# Fitting a minibinder to a DinB family protein

A surface that mixes exposed hydrophobic side chains, charged groups and glycine-rich loop asks several things of a binder. Nonpolar patches need covering, charges need partners or access to water, and buried backbone needs hydrogen bonds. The target here, a DinB family protein from Acidobacteriaceae, posed that problem to a 70-residue minibinder.

Target sequence: MHPTFESVQQAYAEALGGVSAAKAQIRPDADPGKWCAQEVIEHLILTYRSTAEVLEERLRKGRPTLAPLLPAHESSWRATIMAGRFPGGGKAPDRVRPGQLQLGELSGLQLAAKFKLELARVDGLLDECAEKFGSQPMASHFAFGPLTADQWREFHAVHARHHLTQLSRILSSVH

Starting binder: MFDDELYEKFILLFEKFYKKYFGKTASPETAREYALAFYYYYQDEGDGDPDESLDEAFDRAFSLFLFYDD

A model of the two together, with the target as the first chain:
Amino acid sequence: MHPTFESVQQAYAEALGGVSAAKAQIRPDADPGKWCAQEVIEHLILTYRSTAEVLEERLRKGRPTLAPLLPAHESSWRATIMAGRFPGGGKAPDRVRPGQLQLGELSGLQLAAKFKLELARVDGLLDECAEKFGSQPMASHFAFGPLTADQWREFHAVHARHHLTQLSRILSSVH
Amino acid sequence: MFDDELYEKFILLFEKFYKKYFGKTASPETAREYALAFYYYYQDEGDGDPDESLDEAFDRAFSLFLFYDD
Repeated sequence: MHPTFESVQQAYAEALGGVSAAKAQIRPDADPGKWCAQEVIEHLILTYRSTAEVLEERLRKGRPTLAPLLPAHESSWRATIMAGRFPGGGKAPDRVRPGQLQLGELSGLQLAAKFKLELARVDGLLDECAEKFGSQPMASHFAFGPLTADQWREFHAVHARHHLTQLSRILSSVH
Repeated sequence: MFDDELYEKFILLFEKFYKKYFGKTASPETAREYALAFYYYYQDEGDGDPDESLDEAFDRAFSLFLFYDD
């Protein structure tokens, strides 16, 4: 797996190590609007599956995106990915909200394994798209516009690090 | 042959989903900029699924934009 994604996977494996299935289900502050540890991982899995769908469609069409890079895309990239952080605050879109996967109650080890599997699938699709289309932007992201394989990895790494901070906070606040 | 009517629909859709996911009203400038982004995205990515509504296509694309206010 690409070093950028390997670094992310290793950090999640460490954070989830030793977490029981029961602990992974506990919501911080007894707030029904907050995610538990498993729900954070389910959001990430859904996010990776959403990217996989986009990349699989590019492979089916046999061509990279024709969508243009616009000034709004460049501004968003600079404010988030180049800054190394997401500001937070919005709700996850319905397609990537937890509760859709019907995985049952999983331990930290099981969650880390599923996380690694889905991340590796995106990594493989990015390699396949780069092999077929070259180093040009391959698929467009709504906020960031057309992205190369390396830019898709940067986006997912920054997004995963944002949620790693959230995950660590949740795990430190529950027993 | 830019489709002004379609673009205007995307402005409304952006305002709708921005309000839904951020709890705030998007500025007119932000709505116009991202509606234009989605206009070109939809022309290229929309693939012509006859059973997918414009709302569904927009929501499918509107994935990670929303993490500004947690």

All structures and binding effects below are model predictions, not experimental findings.

In the starting complex, the binder's Phe14, Phe38, Phe58 and Phe62 gathered around the target's Phe142. On binder helix 2, Asp44 formed salt bridges with target Arg58 and Arg63, while helix 1 and the C-terminal tail lay along the target loop from Phe86 to Val96. Each step was made on the current lead, the best design up to that point.

## Helix 3 and its neighbours

The first step was F65K, in binder helix 3, and relative to the starting design it weakened the predicted association. Lysine still lay against the target's Ala143, as phenylalanine had, but binder Phe22 lost touch with target Gly90. A charged, flexible chain was probably a poorer cover for this nonpolar spot.

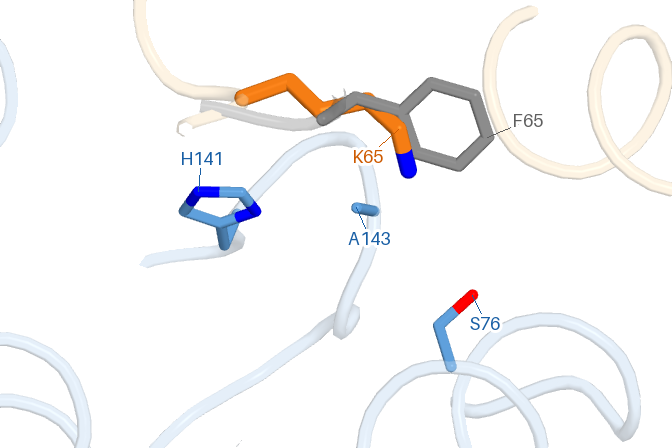
F65K near target Ser76, His141 and Ala143, with the old side chain in gray, the new one in orange and target residues in blue. In every panel, a dashed line is a polar contact in that particular model; the discussion ignores those that don't recur across predictions.

With K20W+F62Y, the modelled hold on the target loosened. Trp20 in helix 1 gave up a salt bridge to target Asp94 and leaned on Lys91, and neighbouring binder Tyr21 lost its backbone hydrogen bond to that lysine. Tyr62 in helix 3 kept target Phe142 and added Pro93. The lost polar pairings may have outweighed the added packing, though neither substitution was tested alone.

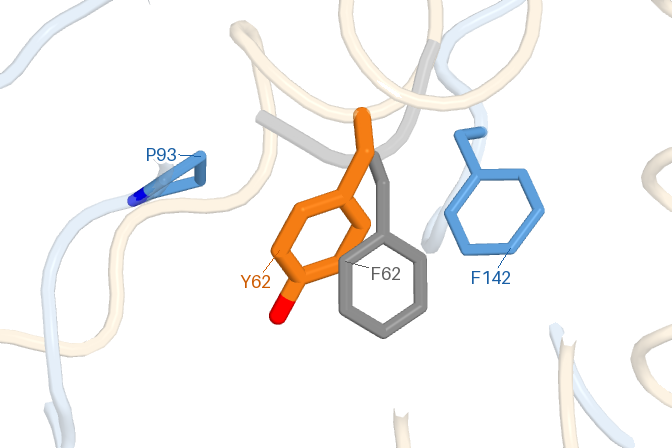
F62Y with target Pro93 and Phe142.

The F38L+D69E change seemed to make little difference to predicted binding. Leu38 in helix 2 still met target Phe142. In the tail, Asp69 had only grazed the target's glycines, whereas Glu69 reached Trp35 and Lys91, hydrogen-bonded to the Ala92 backbone and formed a salt bridge with Arg97. Those additions brought no net benefit, and the pair was set aside.

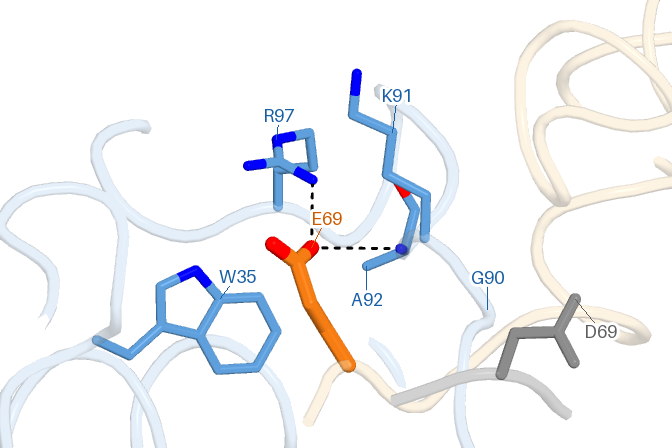
D69E with target Trp35, Lys91, Ala92 and Arg97, the old binder overlaid on the new pose.

S63V left the computed association about where it was. The helix 3 serine had hardly reached target Pro93 and Val96, and valine settled against both, along with Arg95. A nonpolar side chain fitted here but offered no evident advantage, so serine stayed.

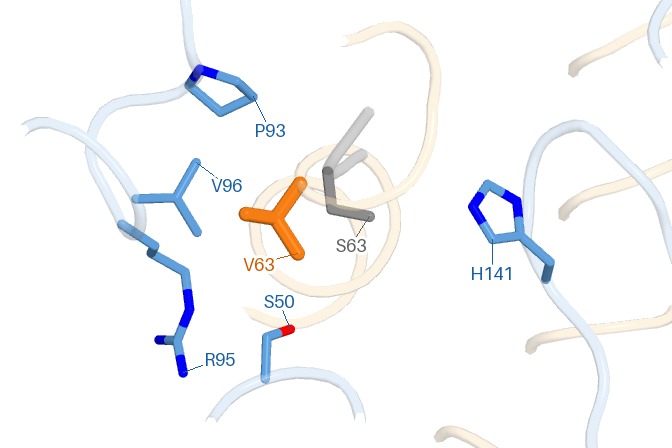
S63V beside target Pro93, Arg95 and Val96.

Next came Y68F+D69Y in the tail, and the predicted hold was neither tighter nor looser. Binder residue 68 moved from target Pro87 to Phe86, Phe155 and His159, its backbone bonding to His162, while Tyr69 lay along Gly90 to Ala92. The tail apparently had more than one comparable way to sit, and the lead was unchanged.

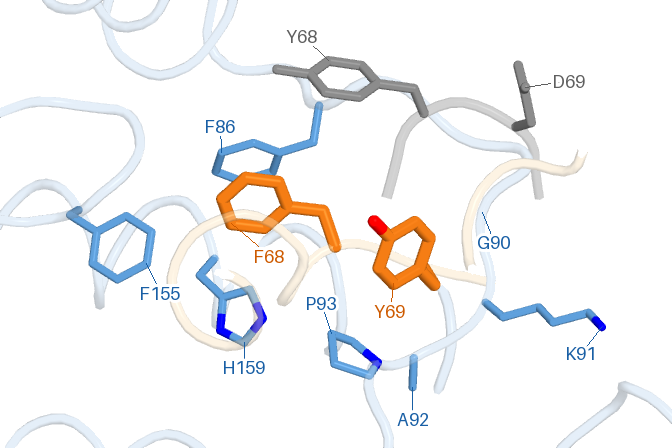
Y68F+D69Y among target Phe86, Gly90, Lys91, Ala92, Phe155 and His159, the old binder overlaid on the new pose.

## Helices 2 and 3 across the target's face

The A37G change, in helix 2, was predicted to help, and it became the current lead. Alanine had rested against target His73, while glycine only brushed His73 and Leu70. Binder Asp44 also lost backbone hydrogen bonds to target Arg58 and Lys61, and one like-charge encounter with target Glu57 replaced another. These contacts do not explain the gain, though removing a methyl group may have let the helix settle differently.

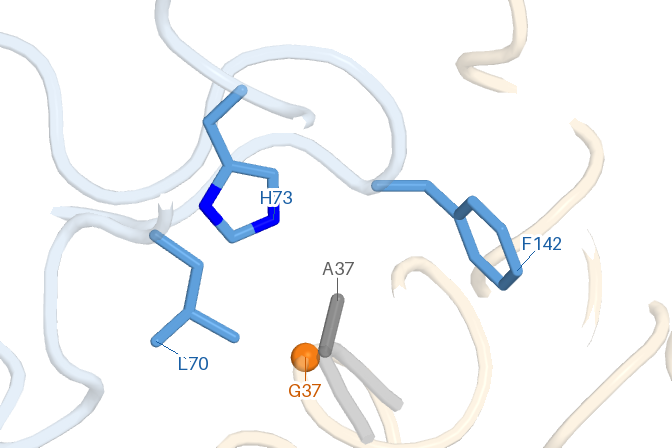
A37G near target Leu70, His73 and Phe142.

Relative to that lead, F58L weakened the modelled association. Leucine in helix 3 still touched target Phe142, but binder Tyr34 no longer did, and binder Asp69 slipped away from target Gly88 and Gly89. The broader aromatic ring probably supported the cluster around Phe142 better.

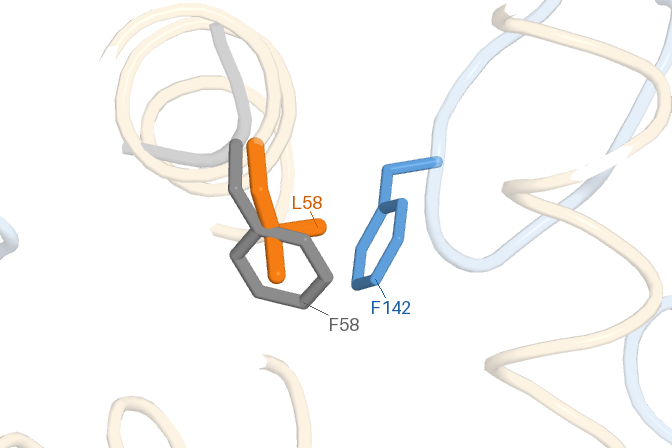
F58L against target Phe142.

The next substitution was L64Q, also in helix 3. It tightened the predicted hold and was carried forward. Leucine had lain against target His141 and bonded to it through the backbone; glutamine kept the packing and used its side chain to hydrogen-bond to the Phe142 backbone. Binder Tyr21 also gained a hydrogen bond to target Asp94, and binder Asp59 traded proximity to that acid for a salt bridge with Arg95. An amide plausibly suits this spot because it can both cover a strand and pair with exposed backbone.

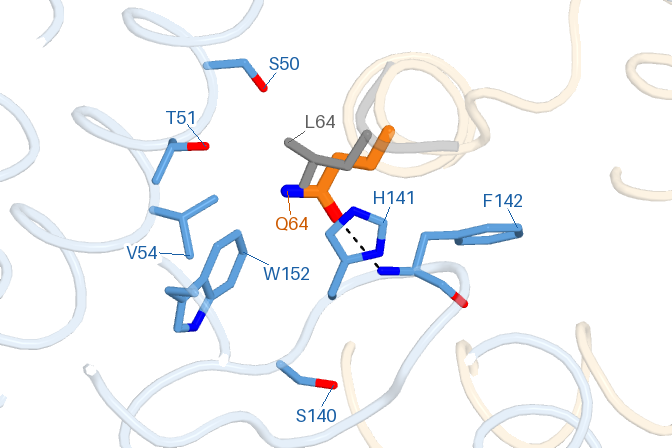
L64Q beside target Ser140, His141 and Phe142.

R60G appeared to hurt computed binding. The helix 3 arginine had lain against target Arg95 despite their shared charge, and glycine all but abandoned that contact. Binder Ser63 lost Arg95 too, although Glu56 gained a backbone hydrogen bond to it. Lost packing and glycine's low helix propensity could both have contributed.

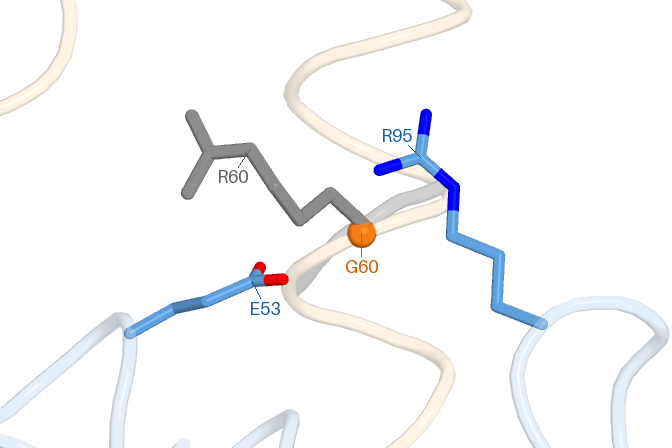
R60G near target Glu53 and Arg95.

E45P, in helix 2, weakened the predicted association as well. The glutamate's backbone had hydrogen-bonded to target Lys61, whereas proline made only glancing contact with Arg63. Binder Asp47 picked up a salt bridge to target Arg58, but Asp44 lost its packing against Thr65. Proline's rigid ring and missing amide hydrogen may have disturbed the backbone beside Asp44.

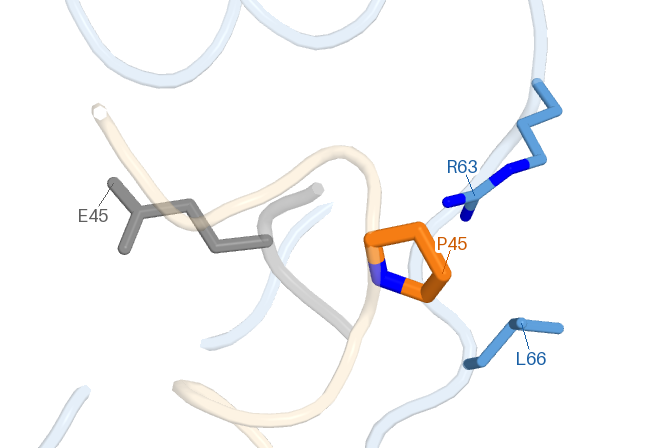
E45P near target Arg63 and Leu66, the old binder overlaid on the new pose.

With F38Y+A61E, the expected hold was looser. Tyr38 in helix 2 remained on target Phe142, but Glu61 in helix 3 scarcely reached the ring that alanine had touched. Binder Tyr21 also let go of target Asp94. Both substitutions brought polar groups into a hydrophobic cluster, a likely cost that could not be assigned to either alone.

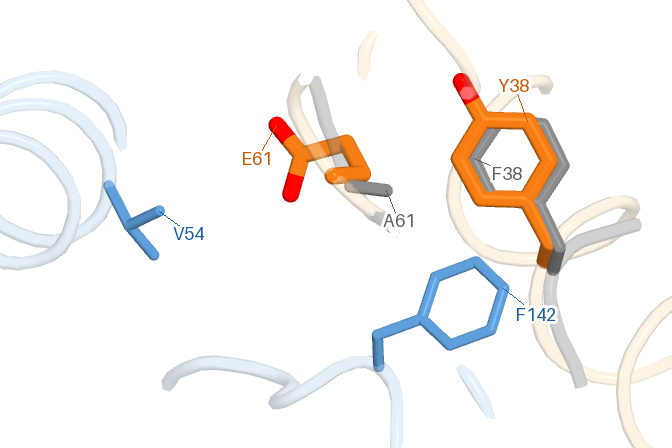
F38Y+A61E with target Val54 and Phe142.

## The tail and the helices that position it

The F67M change in the tail seemed to hurt predicted binding. Phenylalanine had nestled against target Thr80, Phe86 and Pro87, with a backbone hydrogen bond to Gly90. Methionine kept only a faint contact with Pro87, and binder Asp59 lost its salt bridge to target Arg95. The flexible side chain apparently failed to find a secure seat on the loop.

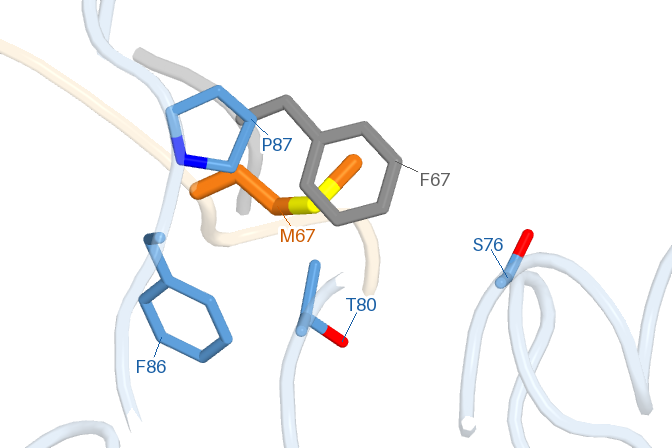
F67M near target Thr80, Phe86 and Pro87.

Relative to the current lead, Y34E+Q64S greatly weakened the modelled association. Tyr34 in helix 2 had hydrogen-bonded to target Ser76 and covered Phe142 and Ala143, and glutamate did neither. Ser64 stayed against target His141 but lacked glutamine's bond to the Phe142 backbone. The pair thus removed both packing and hydrogen bonding from one region, and the share due to each substitution is unknown.

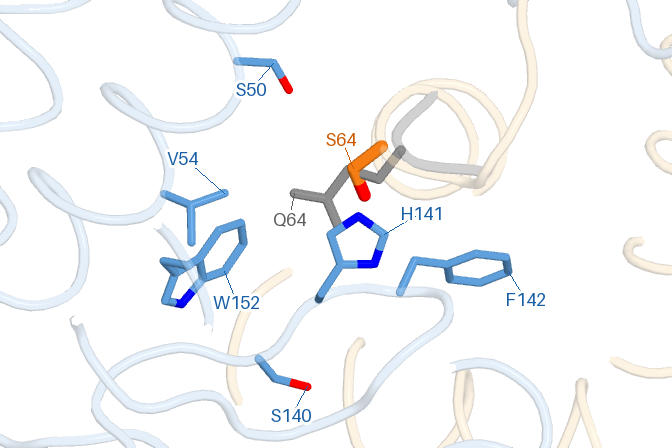
Q64S beside target Ser140, His141 and Phe142.

The following step was Y41R+D70Y, which tightened the predicted hold and gave a new lead. In helix 2, Tyr41 had by then only skimmed target Ala67 and Ser140, whereas arginine lay against Ser140 and hydrogen-bonded to its backbone. At the C terminus, Asp70 had been almost free, while tyrosine stretched along target Gly89 to Lys91 and paired backbone to backbone with Ala92. Binder Tyr68 and Asp69 gained hydrogen bonds to target His163 and His162, respectively, although binder Lys20 and Tyr21 lost theirs or their charge pairing with target Asp94. A flat ring is a natural match for exposed glycine backbone, but the gain belonged to the pair.

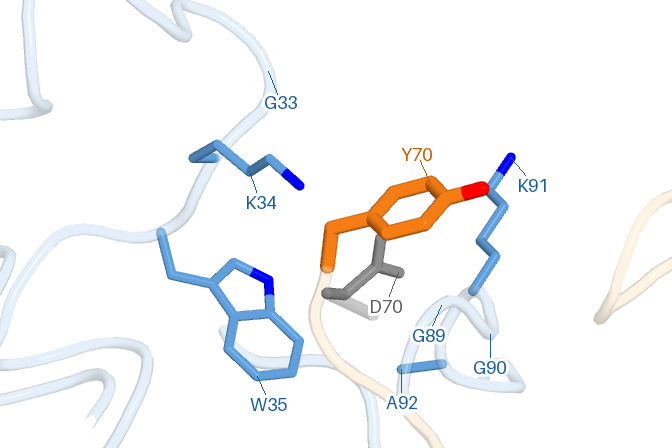
D70Y along target Gly89, Gly90, Lys91 and Ala92.

The R60D+F67N change was predicted to hurt badly. Asp60 in helix 3 turned a like-charge contact with target Arg95 into a salt bridge, and the binder's links to target Asp94 returned. However, Asn67 lost target Phe86 and found no stable replacement, and binder Tyr68 came away from target His43, Lys91 and Ala92. A loosened tail is a plausible cause, though aspartate could also have destabilized its helix.

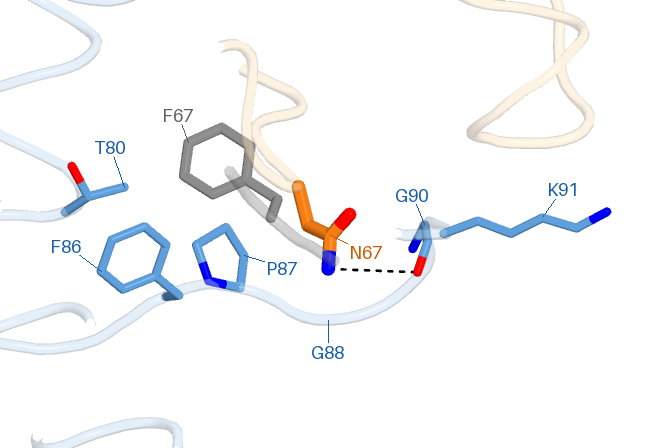
F67N near target Thr80, Phe86, Pro87 and Gly90.

R41I did not appreciably alter the computed association, so arginine was retained. Isoleucine dropped the hydrogen bond to the target's Ser140 backbone and instead touched both Ser140 and Phe142, while binder Phe58 lost Phe142. This suggests that the earlier gain did not require arginine's charge or hydrogen bond, although it does not isolate the contribution of Tyr70.

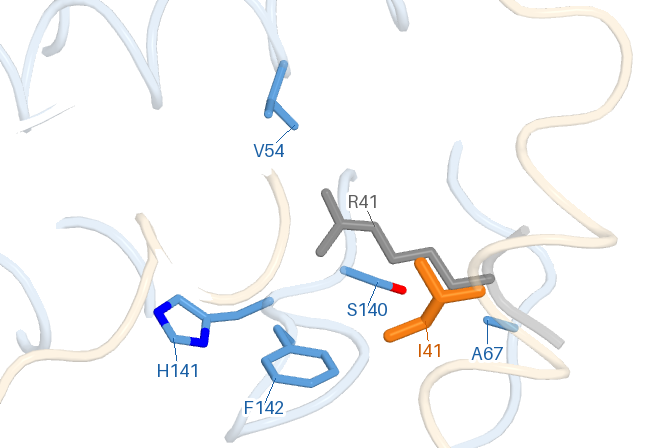
R41I with target Ser140, His141 and Phe142.

With D59S+F67Y, the predicted hold was essentially unchanged. Binder residue 59, in helix 3, was at the margin of the interface in both forms. Tyr67 kept target Phe86 and extended to Pro87 and Gly88, so a hydroxyl seemed tolerable on this ring. The pair was not adopted.

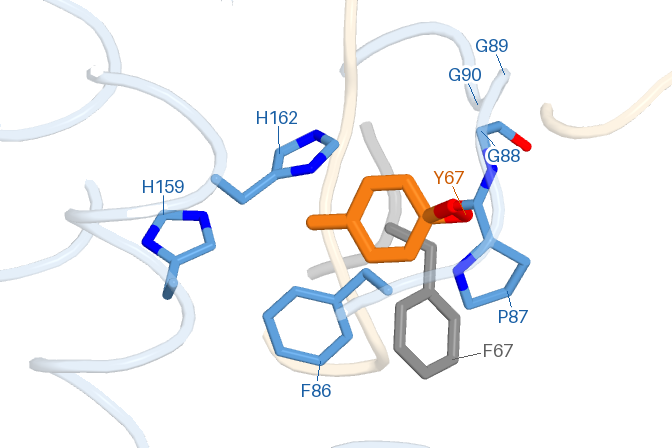
F67Y beside target Phe86, Pro87 and Gly88.

The F67L change seemed to do little to modelled binding and was also left behind. Leucine exchanged target Phe86 for Pro93, and binder Lys20 and Tyr21 regained target Asp94, while binder Tyr68 lost target His43 and Pro93. Position 67 apparently did not need an aromatic ring provided it found a firm nonpolar contact, which methionine, on an earlier lead, and asparagine had not.

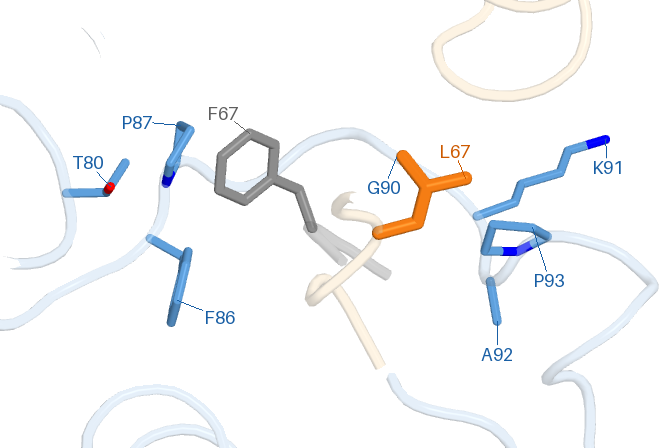
F67L among target Phe86, Pro87 and Pro93.

## What this target wants

The best design combined A37G+L64Q+Y41R+D70Y and was predicted to bind far better than the start, with a confidently modelled interface.

Final binder: MFDDELYEKFILLFEKFYKKYFGKTASPETAREYALGFYYRYQDEGDGDPDESLDEAFDRAFSQFLFYDY

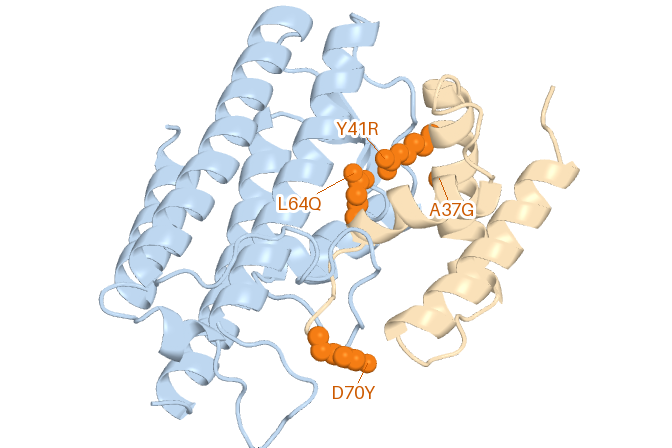
The final complex, with the target in pale blue, the binder in pale orange and the substituted side chains as orange spheres.

The predictions favor a hydrophobic enclosure for target Phe142, built from binder Phe14, Phe38, Phe58, Ala61, Phe62 and Phe65. Beside it they favor Tyr34, which reaches target Ser76, and glutamine at binder position 64 against target His141, although its side-chain hydrogen bond was not present in every model. Glycine was preferred to alanine at binder position 37, and arginine or isoleucine served equally at 41.

The target's Arg58 and Arg63 were met by binder Asp44, with Glu45 also pairing with Arg58; Asp44 itself was never varied. Along the target's glycine-rich loop, the predictions favor a tail with phenylalanine, tyrosine or leucine at 67, and the best design added Tyr68 and Tyr70 for packing and backbone hydrogen bonds.

They disfavor charged residues in the Phe142 cluster, leucine at binder position 58, proline at 45, glycine at 60 and methionine at 67. The largest predicted losses came from paired substitutions that replaced Tyr34 or Phe67 with a smaller polar residue, and in the latter case even a new salt bridge did not compensate.